Shaping a minibinder against a DUF1540 protein

The starting design is an 89-residue minibinder that lays two helices against its target, a DUF1540 domain-containing protein from Eubacteriales.

Target sequence: MPKLRCTVTNCSYNKEDYCSLNYIEIDGNGKQATNVEDTCCANFDSTEYTLSNQEHMAQAVVDIKCTADNCIFNHHTECHAEEVGVAGASTCTCSHDTQCGTFRCGRS

Starting design: NFLKMLKLKKQIDQIQDRYQDIFHPEKRALEKEFRKTLYKVKDSGKLSPEEYQRFSAKESEKHKKEAHEIYERIKAEMLKEIAEAIAAN

In silico complex, binder last:
């Protein structure tokens, strides 16, 4: 399971650049993804749109499913990278504003 | 009536959690359709990079409005249920 770091500080699951989920999905464009902008964290949840007051606890490792099929770390929709970085501004408003910064296309 | 207040707080927390569980799937479904549209247009090759940037920016603004509308509707339903719970006590 990858060690996950995330710069998206306005995500309700972000705790000091760790994720409080034990499982996330990275959406990609199958074999058509060519760069990090073609990927995103599907689990992003803006603190602006939070309805629940549940406390969240940071997780050092996170189980990652990924649909960027051409990423060198993707084996049968599971991420096998040792470390994964999810990137985005603190002003993200939806999942599309985030990206997997560790994505690496296996073809070029 | 400390016990009564504690019971009400737990009831309100449960209402909030349930509406969060309603909101998340609707938001995710909307985001999946939005991304599917962006991928289809990008993969078609019919737009220049600049045309695609303008298209995606316009679609992003439309998506933000739709997501906000879903949030406000579900929040309003949640607040109505909370108000009913408070009135019942």
């Amino acid at each position: 399971m990858p060690k996950l770091r995330c710069t998206v500080t306005n995500c309700s699951y972000n705790k000091e650049d760790y994720c409080s989920l034990n499982y996330i999905e990275i959406d990609g464009n199958g074999k058509q993804a060519t760069n990090v902008e073609d990927t995103c964290c599907a689990n992003f949840d803006s603190t602006e749109y939070t309805l629940s007051n549940q406390e969240h606890m940071a997780q050092a490792v996170v189980d990652i499913k990924c649909t960027a099929d051409n990423c060198i770390f993707n084996h049968h929709t599971e991420c096998h990278a040792e470390e994964v970085g999810v990137a985005g501004a603190s002003t993200c408003t939806c999942s599309h504003d985030t990206q997997c910064g560790t994505f690496r296309c296996g073809r070029s | 009536n400390f016990l009564k207040m504690l019971k009400l707080k737990k009831q309100i927390d449960q209402i909030q959690d349930r509406y969060q569980d309603i909101f998340h799937p609707e938001k995710r479904a909307l985001e999946k359709e939005f991304r599917k549209t962006l991928y289809k247009v990008k993969d078609s090759g019919k737009l220049s990079p600049e045309e695609y940037q303008r298209f995606s920016a316009k679609e992003s603004e439309k998506h933000k409005k739709e997501a906000h509308e879903i949030y406000e509707r579900i929040k309003a339903e949640m607040l109505k249920e909370i108000a009913e719970a408070i009135a019942a006590n």

Helix 1 makes most of the contacts, running from target S52 and Q54, past D45, to D38 and H96. Helix 2 rests against target Y49, L51, T93 and C94. All structures and outcomes here come from computational predictions assessed at the interface, not from measurements. Each variant is compared with the working design, the best so far, and every swap refers to the binder.

What happens with F23→L and R35→L in helix 1, plus K64→I in helix 2? Predicted binding is about the same. Residue 23 shifts from target Y49 to L51, residue 35 moves from target D27 and C40 to N29 and H96, and I64 still touches target T93. The new hydrophobic side chains seem merely to trade contacts, and the starting design stays.

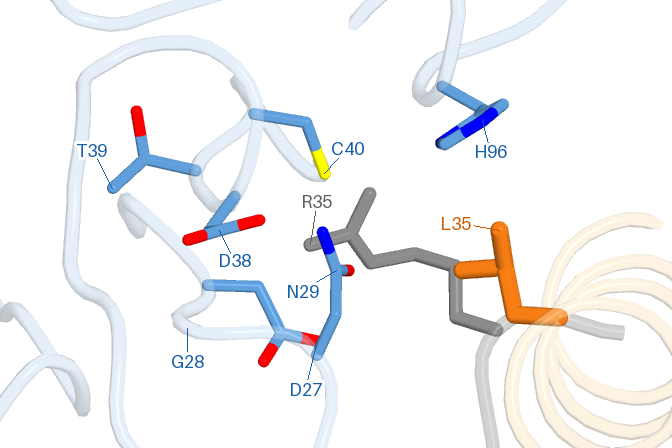
R35→L near target D27, N29, C40 and H96, with the old side chain in gray, the new one in orange and target residues in blue. These views use one predicted model apiece and draw its polar contacts as dashes; a bond that most other predictions lack is treated as absent in the text.

How does Y71→K in helix 2 fare? It is predicted to diminish binding, and is dropped. The tyrosine lay against target Y49 and L51. Lysine keeps Y49 and hydrogen-bonds to the target's E48 backbone, but loses L51. A broad ring probably covers this hydrophobic patch better than a slender, charged chain.

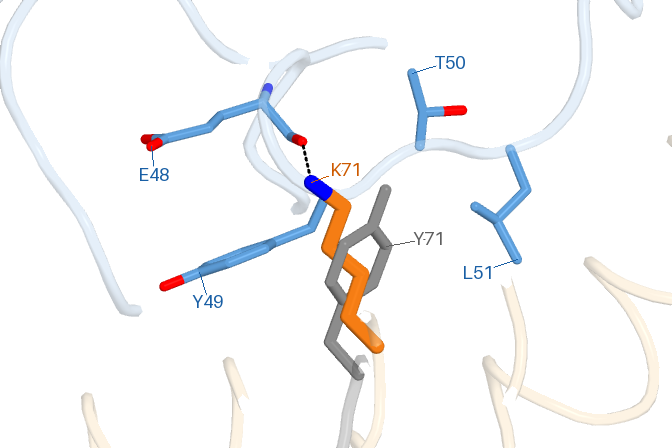
Y71→K beside target E48, Y49 and L51.

What does K42→T in helix 1 do? Predicted binding hardly moves, so K42 stays. The lysine formed a salt bridge with target D38, whereas the short, neutral threonine makes no lasting contact. That bridge appears dispensable, perhaps because water competes for both charges.

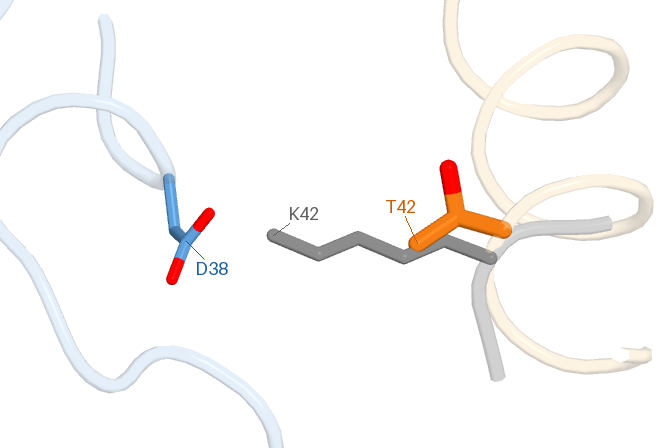
K42→T with target D38.

What about D17→E, F23→D and K27→G together in helix 1? They are predicted to diminish binding sharply and are discarded. Originally, D17 hydrogen-bonded to target S52 and Q54, F23 touched target Y49, and K27 held target D45 and the F44 backbone. The variant cannot be placed reliably, so its contacts are unknown. Replacing a ring with a charge could hurt, as could a helix-loosening glycine, but neither is tested alone.

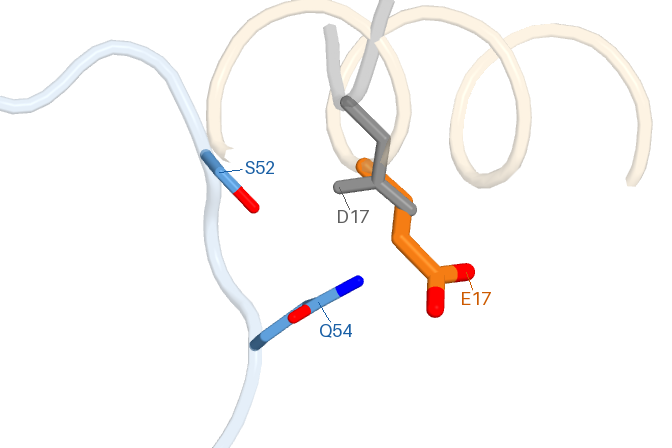
D17→E near target S52 and Q54, with the variant laid onto the earlier design's pose.

How do D17→E, Q20→F and F23→E in helix 1 compare? The model expects them to diminish binding, so none is kept. E17 only grazes target N53 and Q54. F20 touches target L51 and S52, but cannot make the glutamine's hydrogen bonds to their backbone. Residue 23 leaves target Y49 for L51, an unlikely partner for an acid. Any of these could contribute.

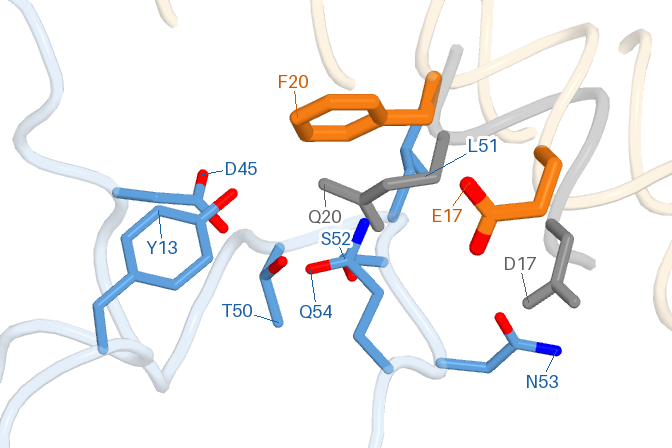
Q20→F and D17→E near target L51, S52, N53 and Q54.

Does M78→L in helix 2 make a difference? Predicted binding stays level, and M78 remains. Both side chains rest on target L51, suggesting that either hydrophobic shape serves here.

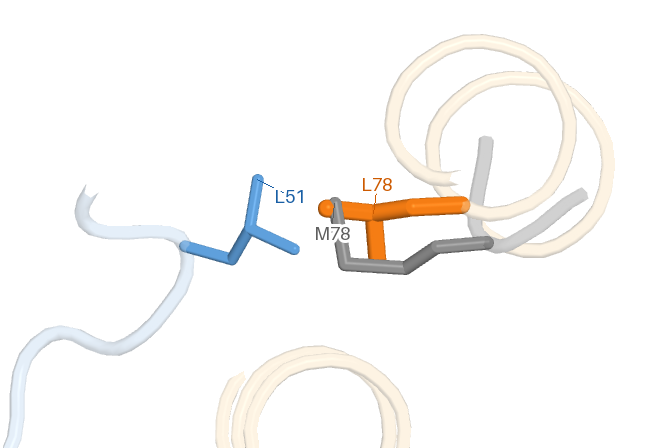
M78→L beside target L51.

What follows from F34→I and R35→K in helix 1, with Y71→R in helix 2? This variant is predicted to diminish binding greatly and is rejected. I34 retains little of the phenylalanine's contact with target H96. K35 forms a salt bridge with target D27 but leaves C40, while R71 still reaches target Y49 and L51. Losing the ring at 71 is a plausible cause, given the lysine result, though the swaps cannot be separated.

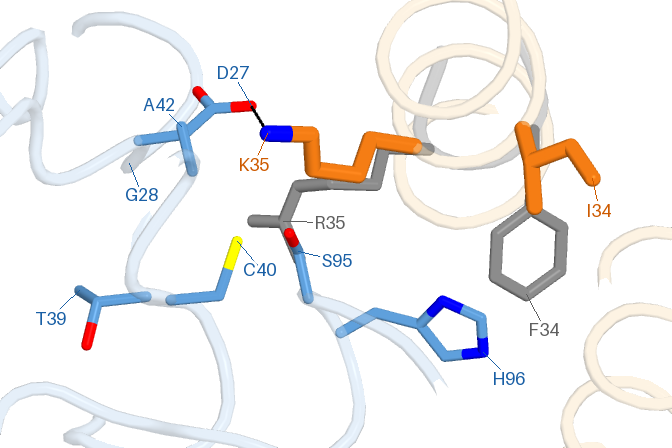
R35→K and F34→I near target D27, C40 and H96.

What is the effect of K64→Q in helix 2? No real change in binding is predicted, and K64 stays. Glutamine keeps the lysine's contact with target T93 and adds a hydrogen bond to it. An extra hydrogen bond may gain little when it only replaces one to water.

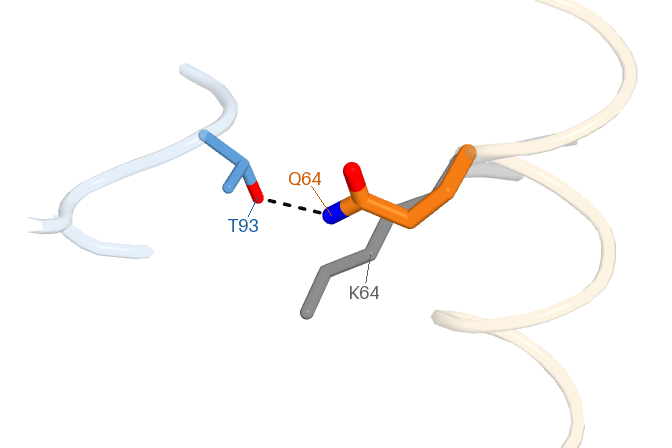
K64→Q beside target T93.

What of R28→Q and L38→M in helix 1, with K64→R in helix 2? Binding is predicted to hold steady, and the swaps are not adopted. Neutral Q28 gives up the salt bridge to target E25 and just brushes A42. M38 has less contact with target H96 than leucine did, and R64 keeps target T93. These positions appear forgiving.

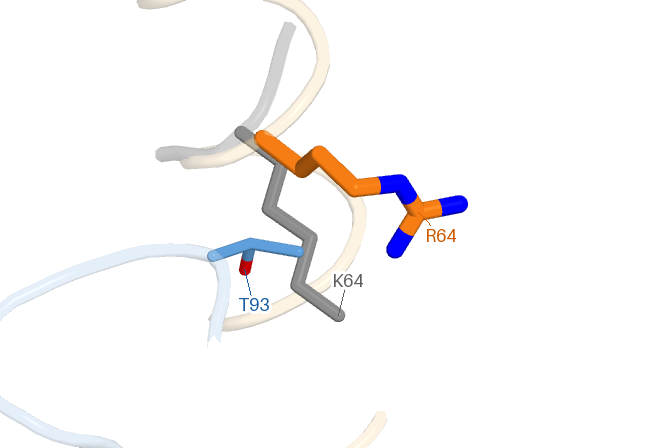
K64→R beside target T93.

How does the design respond to F34→D in helix 1? Predicted binding is essentially unchanged, so F34 remains. The ring's contact with target H96 disappears, and aspartate finds no regular partner. Meanwhile, binder E31 gains contact with target C94 and binder R35 hydrogen-bonds to target S95, which may compensate.

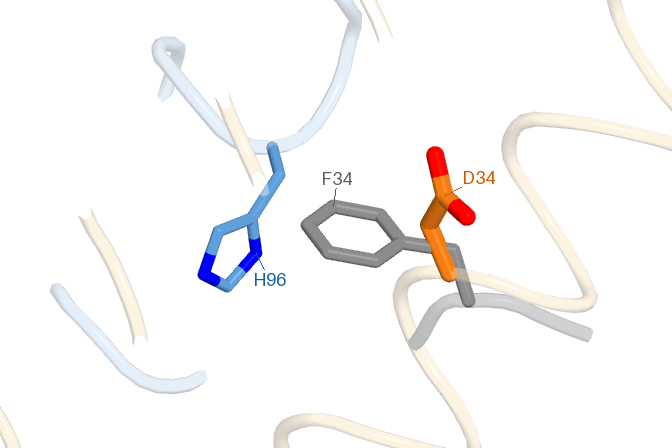
F34→D with target H96.

What comes of E31→N, Y39→R and D43→N in helix 1? The combination is predicted to diminish binding and is set aside. Residue 31 loses its hydrogen bond to target S95. Where tyrosine touched target G28 and N29, R39 keeps N29 and adds a salt bridge to D27. Residue 43 moves its hydrogen bond from target N29 to Q32. The lost bond to S95 may matter, but this variant alone cannot show that.

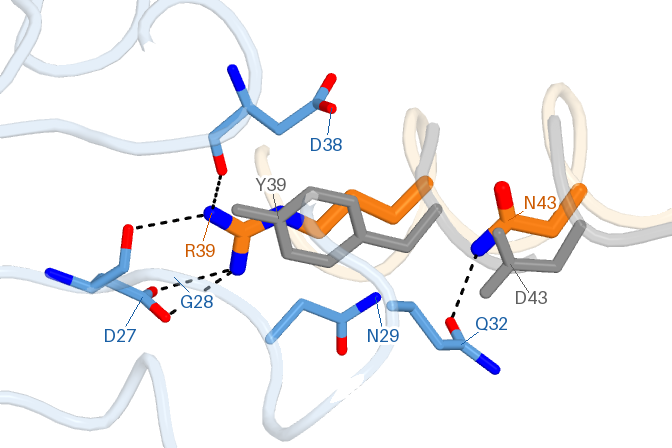
Y39→R and D43→N near target D27, N29 and Q32.

What does E31→K in helix 1 do alone? It is predicted to diminish binding severely, and E31 stays. Glutamate hydrogen-bonded to target S95, but with lysine the model finds no dependable placement for the binder. This spot probably needs a hydrogen-bond acceptor, which lysine cannot supply, even though the surrounding target surface has many acids.

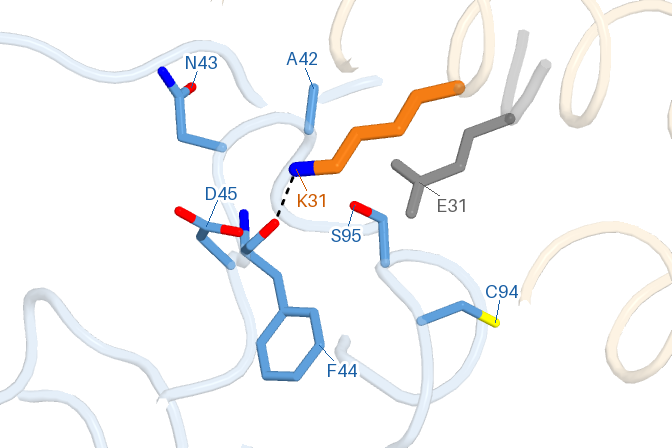
E31→K near target F44, D45, C94 and S95.

And H24→R in helix 1? This swap is predicted to boost binding, and the variant becomes the working design. Histidine hydrogen-bonded to target D45. Arginine makes a salt bridge with that acid and also hydrogen-bonds to target Y13. Its longer reach and dependable positive charge likely let it serve both partners.

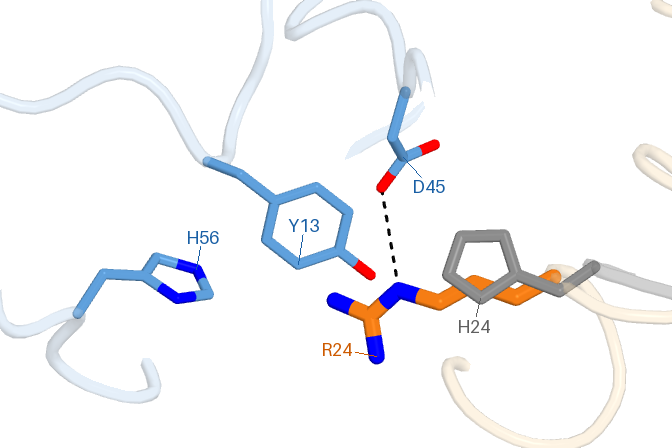
H24→R with target Y13 and D45.

With R24 in place, what do E33→D, Y39→R and D43→E in helix 1 bring? Predicted binding is much as before, and none is retained. Residue 33 has no steady partner in either form. R39 exchanges a hydrogen bond to the target's D38 backbone for a salt bridge with D27, and E43 preserves the hydrogen bond to target N29. Binder R35 loses contact with target D27, so the arginines may be competing.

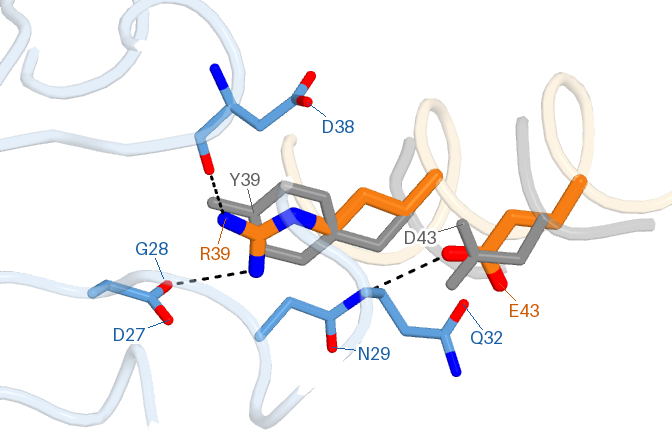
Y39→R and D43→E near target D27, N29 and D38.

What if Y39→R and D43→E come instead with S56→K in helix 2? The prediction is again for similar binding, and the working design stands. R39 pairs with target D27, E43 keeps the aspartate's contacts with target N29 and Q32, and neither side chain at 56 settles on the target. Arginine at 39 seems tolerated, which strengthens the suspicion that E31→N hurt the earlier variant.

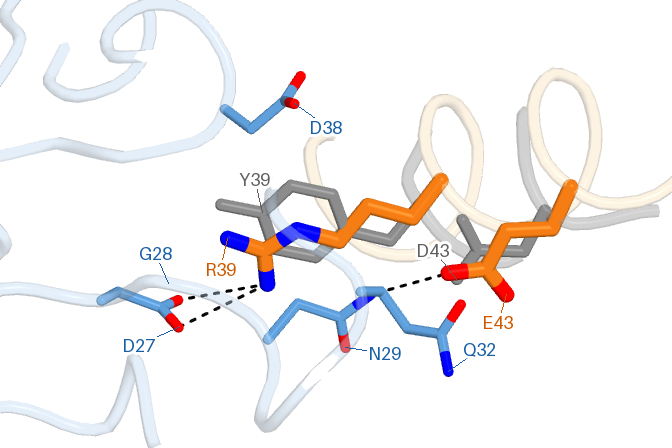
Y39→R and D43→E near target D27, N29 and Q32.

How do E31→Y, Y39→H and K42→Y in helix 1 fare? They are predicted to diminish binding by a wide margin and are discarded. Y31 loses the hydrogen bond to target S95 and the contact with C94, reaching toward D27, C40 and A42 instead. H39 loses its bond to the target's D38 backbone, and Y42 cannot keep the salt bridge to D38. Binder R24 also loses its bridge to target D45. A bulky ring at 31 may shift the helix, though it is not tested alone.

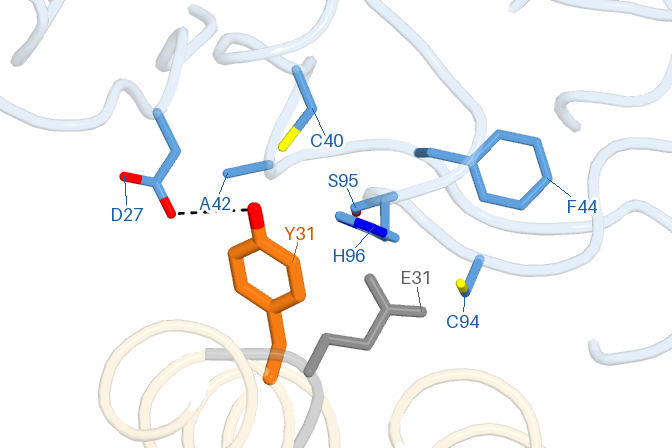
E31→Y near target D27, C40, C94 and S95.

What does S56→K in helix 2 do by itself? It leaves predicted binding about where it was, so S56 stays. Serine had no regular target contact, and lysine only skims target H96. The added charge apparently has no acid to pair with.

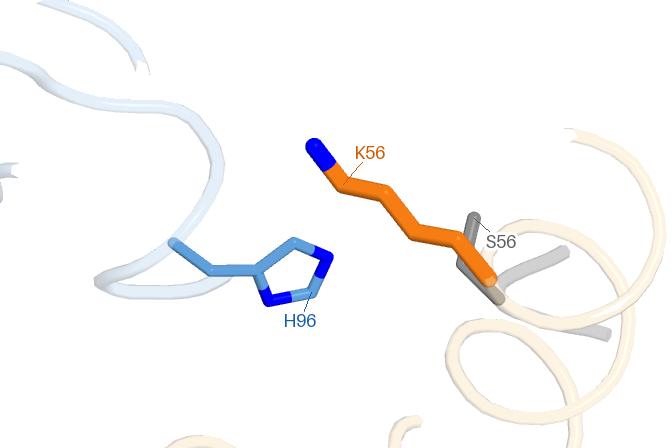
S56→K near target H96.

What happens with E31→D in helix 1, plus S60→K and A76→K in helix 2? Together they are predicted to boost binding greatly, and all are carried forward. D31 keeps contact with target C94 and hydrogen-bonds to the S95 backbone. K60 forms a salt bridge with target D97, where serine had no steady partner. Residue 76 stays clear of the target. Binder Q20 and K27 also gain hydrogen bonds to the backbone of target Y49 and T93, respectively. The shorter acid and new bridge may seat the helices more snugly, but their shares are unknown.

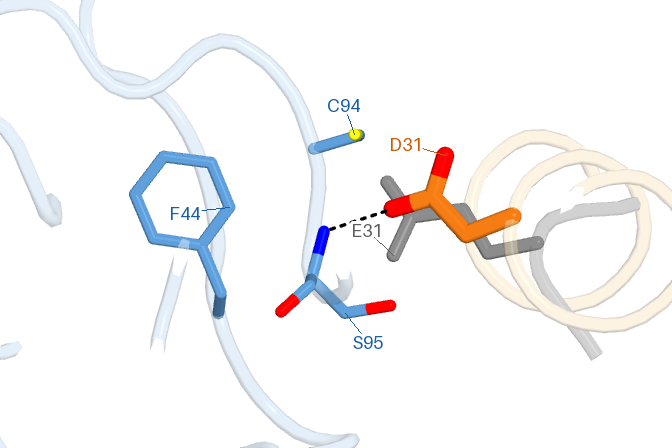
E31→D near target F44, C94 and S95.

The best design overall carries H24→R, E31→D, S60→K and A76→K. It is predicted to bind far better than the start, with a confidently modelled interface.

Final design: NFLKMLKLKKQIDQIQDRYQDIFRPEKRALDKEFRKTLYKVKDSGKLSPEEYQRFSAKEKEKHKKEAHEIYERIKKEMLKEIAEAIAAN

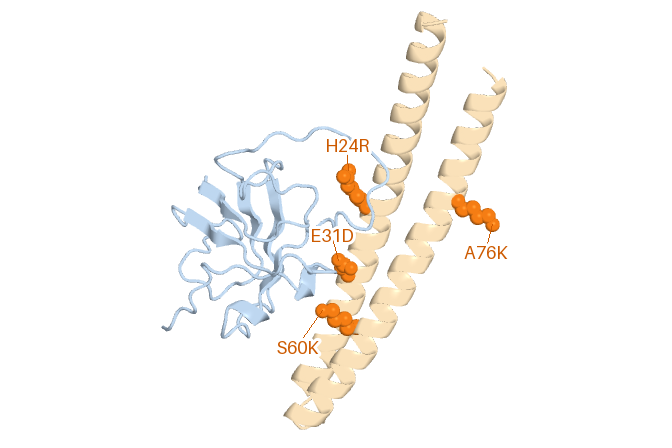
The final complex, with the target in pale blue, the binder in pale orange and side chains that differ from the start as orange spheres.

For this target, the predictions favor an acid at binder position 31 facing target C94 and S95, arginine at 24 reaching target Y13 and D45, and tyrosine at 71 covering target Y49 and L51. Aspartate at 31 and lysine at 60, opposite target D97, are favored as part of a combination. Binder D17, Q20, F23 and K27 look worth preserving for their polar bonds and ring contact, although that evidence comes from grouped swaps. Positions 34, 42, 56, 64 and 78 tolerate the single swaps tried. The predictions argue against lysine at 31 or 71 and, less directly, against asparagine or tyrosine at 31, arginine at 71, an acid at 23 and glycine at 27.